Fitting a nanobody to a stress-response A/B barrel protein

A protein surface that mixes carboxylates, hydroxyls and nonpolar side chains poses a chemical problem: a binder must displace the water around each group it covers and offer something suitable in return. The target here, a stress-response A/B barrel domain-containing protein, presents such a surface, mostly along helices, and the binder is a nanobody. All structures and binding outcomes below come from computed models of the complex, not from measurement.

Target sequence: MKPIITLFTALLFASCGEEPRKEKTEKQNKTVEENTETEAPKLRHVVLFKFKESSSTEDINLVEEAFNALPSKIDVIKGYEWGMNNSPESLNKDLTHCFLLTFDNEDDRDTYLTHPDHVAFGDIAGPHIADVLVVDYWAK

Starting nanobody: EVQLVESGGGLVQPGRSLTLSCAASGFTITTFVMGWYRQAPGKQRELVAAIFGEAANYADSVKGRFTISRDNAKNSIYLQMNSLRPEDTALYYCAALRPLGLGDYWGQGTQVTVSS

Predicted complex (target, then binder):
Amino acid sequence: MKPIITLFTALLFASCGEEPRKEKTEKQNKTVEENTETEAPKLRHVVLFKFKESSSTEDINLVEEAFNALPSKIDVIKGYEWGMNNSPESLNKDLTHCFLLTFDNEDDRDTYLTHPDHVAFGDIAGPHIADVLVVDYWAK
Amino acid sequence: EVQLVESGGGLVQPGRSLTLSCAASGFTITTFVMGWYRQAPGKQRELVAAIFGEAANYADSVKGRFTISRDNAKNSIYLQMNSLRPEDTALYYCAALRPLGLGDYWGQGTQVTVSS
């Protein structure tokens, strides 16, 4: 039987519901994803920051460097990239920085959230952050 | 009103055990990373243990001796401290870690003194 790859390759532009999948399968999804195919789905953790107007370039660089150091300290981070938000349509909500982390599963994300080095990063970043948006999703 | 109330501290001899409790009110603990911190005299406050969902993490100095747990029905977290040593002497705080920029919630602390 062929694995049903969710053909929601429509990350491209389907504005359709992100809602329908969340309720029925919170526990079973983890189990199924670990058992199913040649490439297991990954959990993405996307963090976008808006910095305070009072934050200097040096403050912002410190936060960037501290975030960039996390993958070497926290072994459950299986993928990491970041960049500046250069979206052209004025829909960026002033969120200038985007950090994408990849985990194998929700348990690993929760391990990241409780990790002492992540907690220490929060102490470094918090004084400089005006707003944060977090999006967690299973890659389709 | 948000409150975190610690209890269970006291004076104990080295090698003994204590259980600390933290009761939360004004918010639901399941949406927060909950943690135990400690501050010894003249030292910086340090993270001892943190819990979110089923995940728990510990400072190296307490791994294998301390266990954090939670009871969602009582909206509480606990710290089981076994094989206590004099260097575990500190004021122990319960905390709920909030998203960046929002500030954390803190309790007033409960004193643990390990001494003969």

Numbering is sequential along each chain, with no antibody scheme, and residues belong to the nanobody unless identified as the target's. At the start, CDR2 lies along target D110 to P116, assisted by V33 of CDR1 and framework L47, while CDR3 reaches target V119 and a nonpolar patch around target F49. Each design is built on and compared with the incumbent, the best design so far.

Problem 1. What does A55L/Y58M, a pair of swaps in CDR2, do to the starting design?

Solution. Predicted binding is greatly reduced. A55 rests against target D110 and Y58 grazes target P116, but the variant cannot be placed reliably, so its contacts are unknown. Leucine may be too bulky at 55, although neither swap is tested alone. The start remains the incumbent.

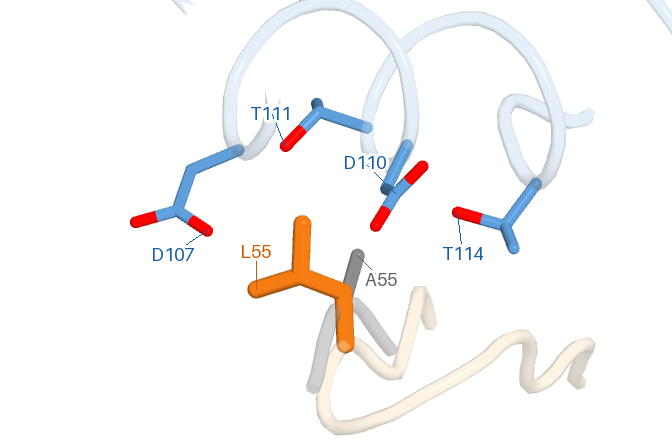
A55L is shown near target D107, D110, T111 and T114, with the old side chain gray, the new one orange and target residues blue. Only one of the repeated predictions is pictured each time, with dashes for its possible hydrogen bonds; the text goes by what most predictions agree on, which may be fewer bonds.

Problem 2. How does F52Y, which adds a hydroxyl to a CDR2 ring, affect the complex?

Solution. Predicted binding is essentially unchanged, and the swap is not kept. Both rings lie against target D110 and L113, and the hydroxyl gains no hydrogen bond to the target. Elsewhere, L100 loses contact with target G122 at no evident cost.

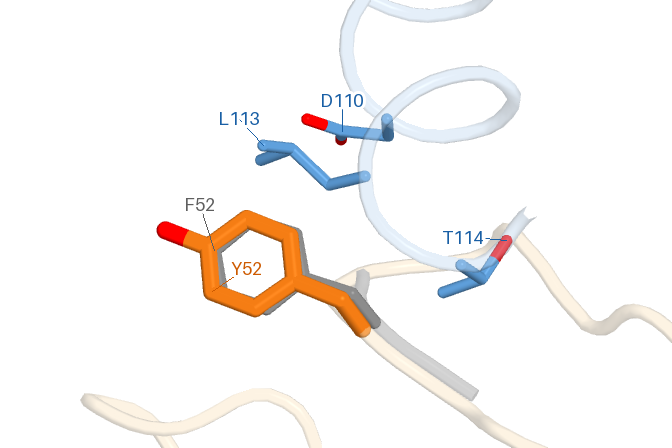
F52Y is shown beside target D110, L113 and T114.

Problem 3. What follows from F52Y/G53A/A55S, all in CDR2?

Solution. Predicted affinity stays about level, so the incumbent stands. Y52 keeps the ring's contacts, and A53, like glycine, only brushes target D110. S55 still meets target D110 and adds hydrogen bonds to target T114 and the backbone of target D110 and T111. These bonds may merely repay the cost of taking the polar groups out of water.

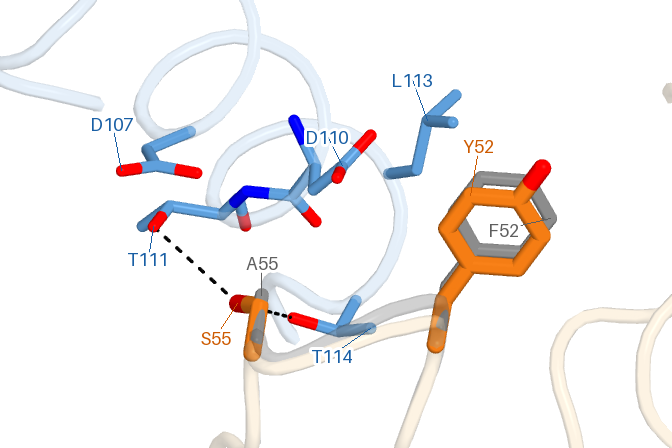
A55S and F52Y appear with target D107, D110, T111, L113 and T114.

Problem 4. In CDR3, what is the effect of L97G/P99L?

Solution. The pair is predicted to destabilize the complex severely and is dropped. In the incumbent, L97 sits against target V119 and P99 skims target V132; the variant has no trustworthy placement. Glycine removes a nonpolar side chain, and both swaps could loosen the loop, but their shares cannot be separated.

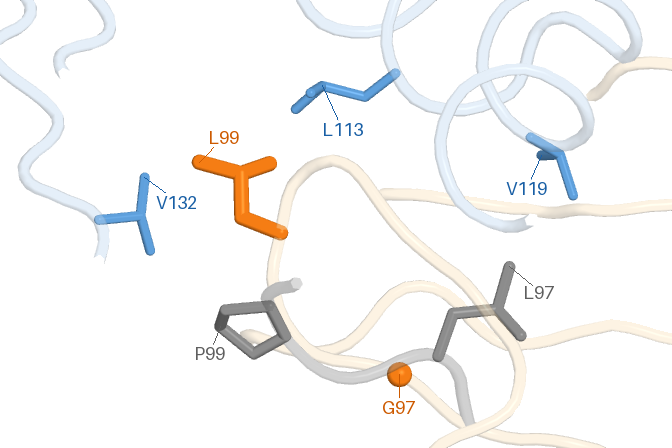
P99L and L97G are laid onto the earlier design's pose, near target L113, V119 and V132.

Problem 5. How does F52I/N57E/L97N, spanning CDR2 and CDR3, compare with the incumbent?

Solution. It is expected to be a weaker binder and is set aside. F52 normally meets target D110 and L113, L97 meets target V119, and N57 hydrogen-bonds to target T114 and the backbone of target T111. The new arrangement is uncertain, so disruption at any of these three points is only a plausible explanation.

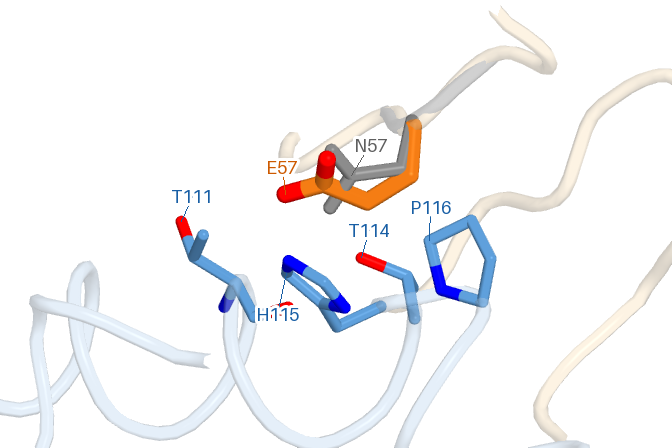
N57E is laid onto the earlier design's pose, beside target T111, T114, H115 and P116.

Problem 6. What happens when CDR2 takes the single swap F52R?

Solution. Predicted binding is improved, and this design becomes the incumbent. Arginine preserves the ring's contacts with target D110 and L113 and adds a salt bridge to that aspartate. Its long stem can cover nonpolar surface while its tip pairs with the carboxylate, which probably explains a gain that neutral tyrosine does not give. L100 also trades contact with target G122 for target V132.

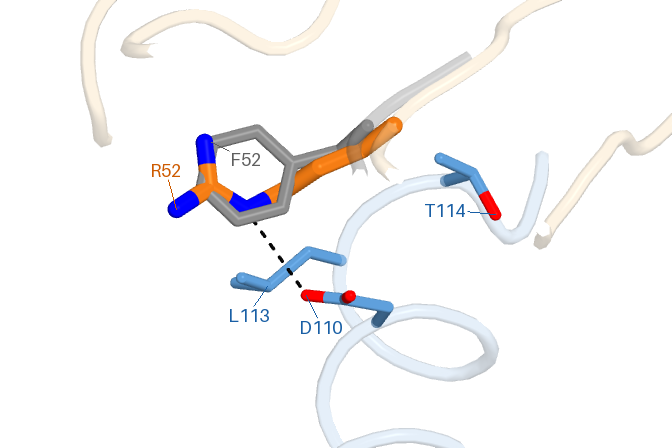
F52R is shown with target D110, L113 and T114.

Problem 7. With R52 in place, what does L100D in CDR3 do?

Solution. Predicted affinity is lower, so leucine stays. L100 nestles against target F49, I129 and V132, whereas aspartate gives up those contacts for a hydrogen bond to target H118. That bond seems poor compensation for putting a charge by a nonpolar patch. D104 also comes near target D123, possibly adding repulsion.

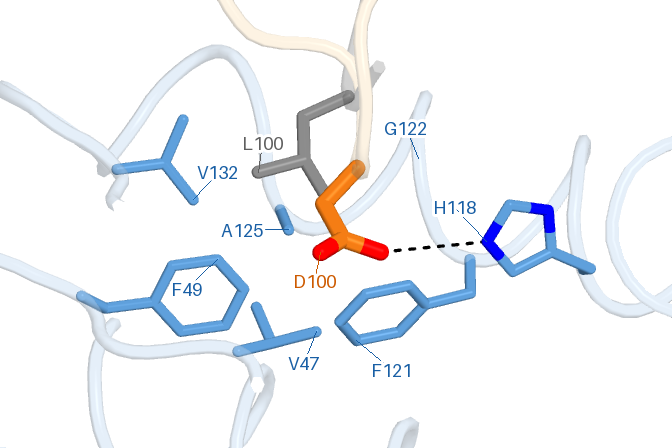
L100D is shown among target residues including F49, H118, F121 and V132.

Problem 8. How does the CDR2 pair G53R/N57H fare?

Solution. Predicted binding is reduced, and neither swap is kept. Where glycine hardly reaches target D110, R53 forms salt bridges with target E106, D107 and D110. H57 still touches target T114 and P116 but lacks the asparagine's hydrogen bonds. That loss may outweigh the new charge pairs, though a cost of replacing glycine cannot be excluded.

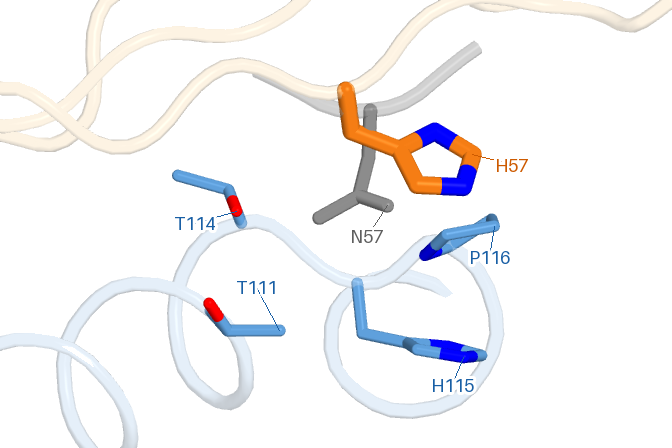
N57H appears beside target T111, T114, H115 and P116.

Problem 9. What does N57Y do as the only swap?

Solution. It is predicted to destabilize the complex, and N57 is retained. Asparagine hydrogen-bonds to the target at T114 and the T111 backbone while fitting against target T114, H115 and P116. Tyrosine keeps only the proline contact, suggesting that the small amide suits this spot better than a ring. In addition, L47 loses target V119, and E54 approaches the like charge of target D107.

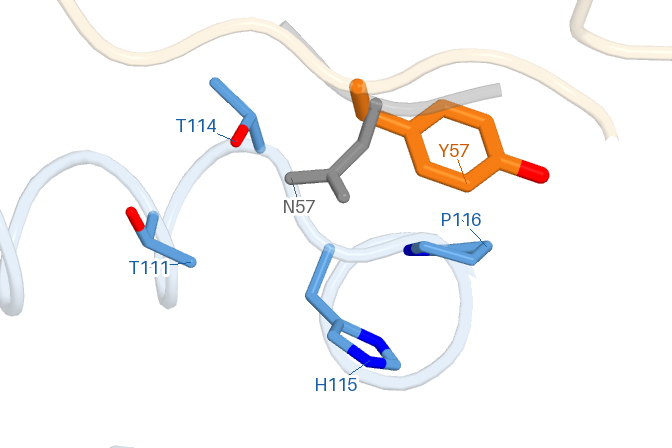
N57Y is drawn with target T111, T114, H115 and P116.

Problem 10. What comes of I51T/R98G, with one swap in CDR2 and one in CDR3?

Solution. Predicted affinity is higher, and both swaps join R52 in the incumbent. Either residue at 51 only grazes target T114, and neither residue at 98 holds a steady target contact, so direct contacts do not explain the gain. L102 newly settles against target G126, perhaps because CDR3 shifts, but neither swap can be credited alone.

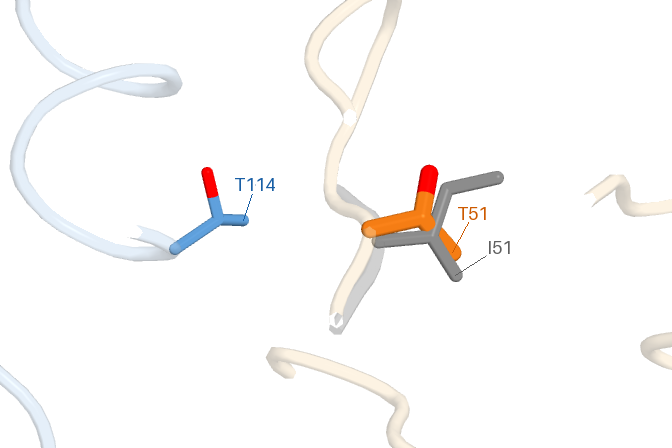
I51T is shown near target T114.

Problem 11. In CDR1, what is the effect of T31D?

Solution. Predicted binding is about the same, and the incumbent keeps T31. Neither threonine nor aspartate engages the target consistently, so the added charge probably stays in water.

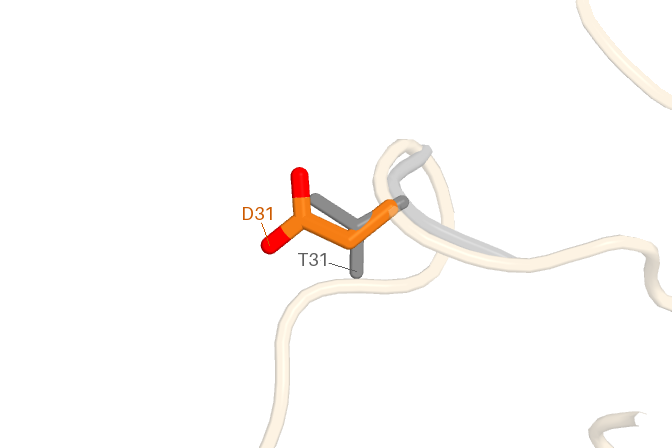
T31D is shown with no target residue close enough to draw.

Problem 12. How does the complex respond to G53F/L97I/L100I, across CDR2 and CDR3?

Solution. Predicted affinity is far lower, and the design is discarded. F53, like glycine, scarcely meets target D110. I97 loses the leucine's contact with target V119, while I100 keeps target F49 and F121 and exchanges target G122 for A125. R52 also ends up near the positive target R109. Isoleucine branches closer to the backbone than leucine and may fit CDR3 poorly, but no swap is isolated.

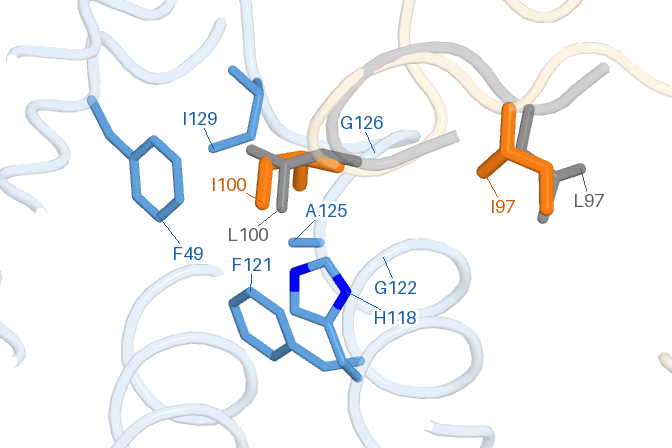
L100I and L97I appear with target residues including F49, F121, G122 and A125.

Problem 13. What results from F32Y/T51I/R52F, in CDR1 and CDR2?

Solution. This design is expected to be a much weaker binder, so the incumbent holds. Position 32 has no lasting target contact either way, and position 51 stays at the fringe of target T114. F52 still lies against target D110 and L113 but cannot form the salt bridge. That loss likely contributes, given the result of F52R alone, though the other swaps may share responsibility.

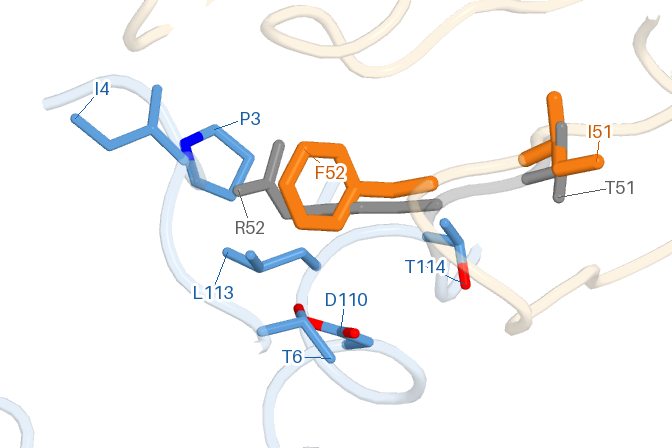
R52F and T51I are shown with target residues including D110, L113 and T114.

Problem 14. What does T31D/E54R/L102Q, one swap in each CDR, do?

Solution. The combination is predicted to stabilize the complex and becomes the incumbent. E54 has no steady partner on the target, whereas R54 forms a salt bridge with target D107. Q102 rests on target G126 as leucine does, and D31 remains unengaged. Since T31D alone makes little difference, the charge reversal at 54 is the likeliest cause, although it is not separated from L102Q.

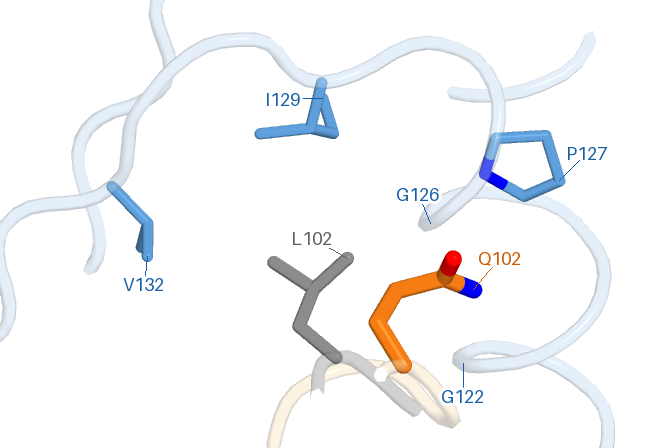
L102Q is shown with target G122, G126, P127, I129 and V132.

Problem 15. How does A50Q in CDR2 affect the design?

Solution. Predicted binding is sharply reduced, and alanine stays. Both side chains touch target T114, but with glutamine present, N57 loses its original hydrogen bonds and bonds to the backbone of target T114 instead. L47 also loses target P116. The longer side chain appears to crowd a tight space and displace neighbouring contacts.

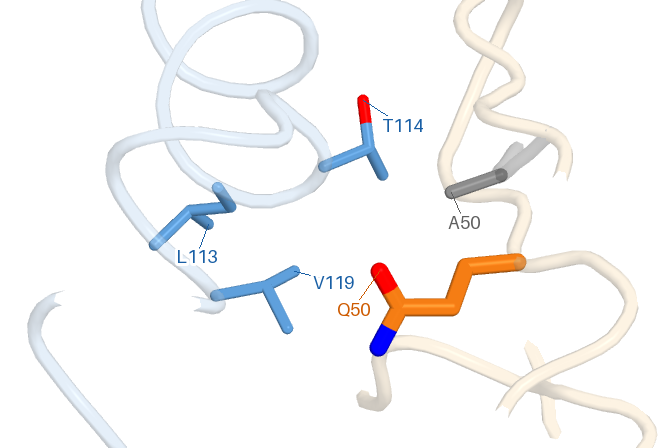
A50Q appears beside target L113, T114 and V119.

Problem 16. What is the outcome of G53H/N57R/L97W, in CDR2 and CDR3?

Solution. Predicted affinity is much lower, leaving the incumbent in place. G53 lies at the edge of target D110, N57 bonds to target T111 and T114, and L97 contacts target V119. No dependable model of the new contacts emerges. All three swaps add bulk and one removes the N57 amide, so crowding and lost hydrogen bonds are reasonable guesses.

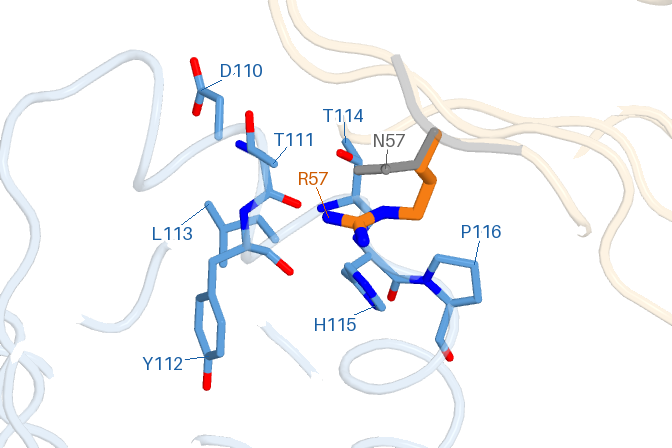
N57R is laid onto the earlier design's pose, along target D110 through P116.

The best design overall carries T31D/I51T/F52R/E54R/R98G/L102Q. It is expected to be a far stronger binder than the start, and its interface is modelled with confidence.

Final nanobody: EVQLVESGGGLVQPGRSLTLSCAASGFTITDFVMGWYRQAPGKQRELVAATRGRAANYADSVKGRFTISRDNAKNSIYLQMNSLRPEDTALYYCAALGPLGQGDYWGQGTQVTVSS

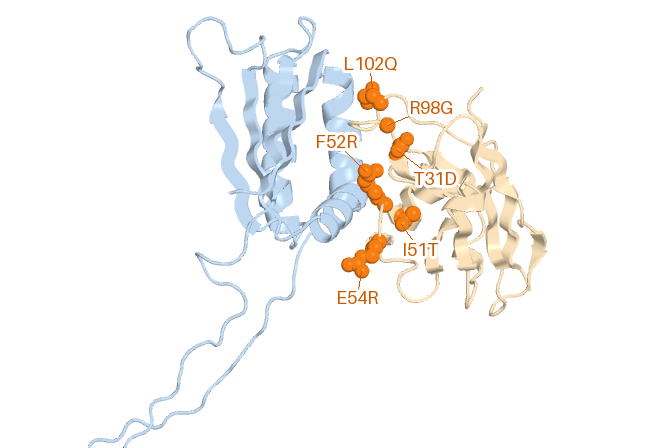
The whole final complex shows the target in pale blue, the nanobody in pale orange and the side chains that differ from the start as orange spheres.

Against this target, the predictions favor positive side chains facing the acidic end of the site: R52 pairs with target D110 while covering target L113, and R54 pairs with target D107. The evidence is firmer for R52, which is tested alone. In the middle, they favor a small alanine at 50 and asparagine at 57, whose amide bonds to target T114 and the backbone of target T111. A55 lies alongside, where serine also appears tolerated.

Nonpolar side chains carry most of the remaining modelled interface: V33 on target L113 and T114, L47 on target P116 and V119, L97 on target V119, and L100 on target F49, G122 and I129. Either leucine or glutamine at 102 can cover target G126, a contact that arrives with the favored T51 and G98 pair. The predictions argue against a long side chain at 50, a ring at 57 and an acid at 100. Every design that replaces L97 also has lower predicted affinity, though always with other swaps present, and extra salt bridges do not rescue a design that gives up the hydrogen bonds of N57.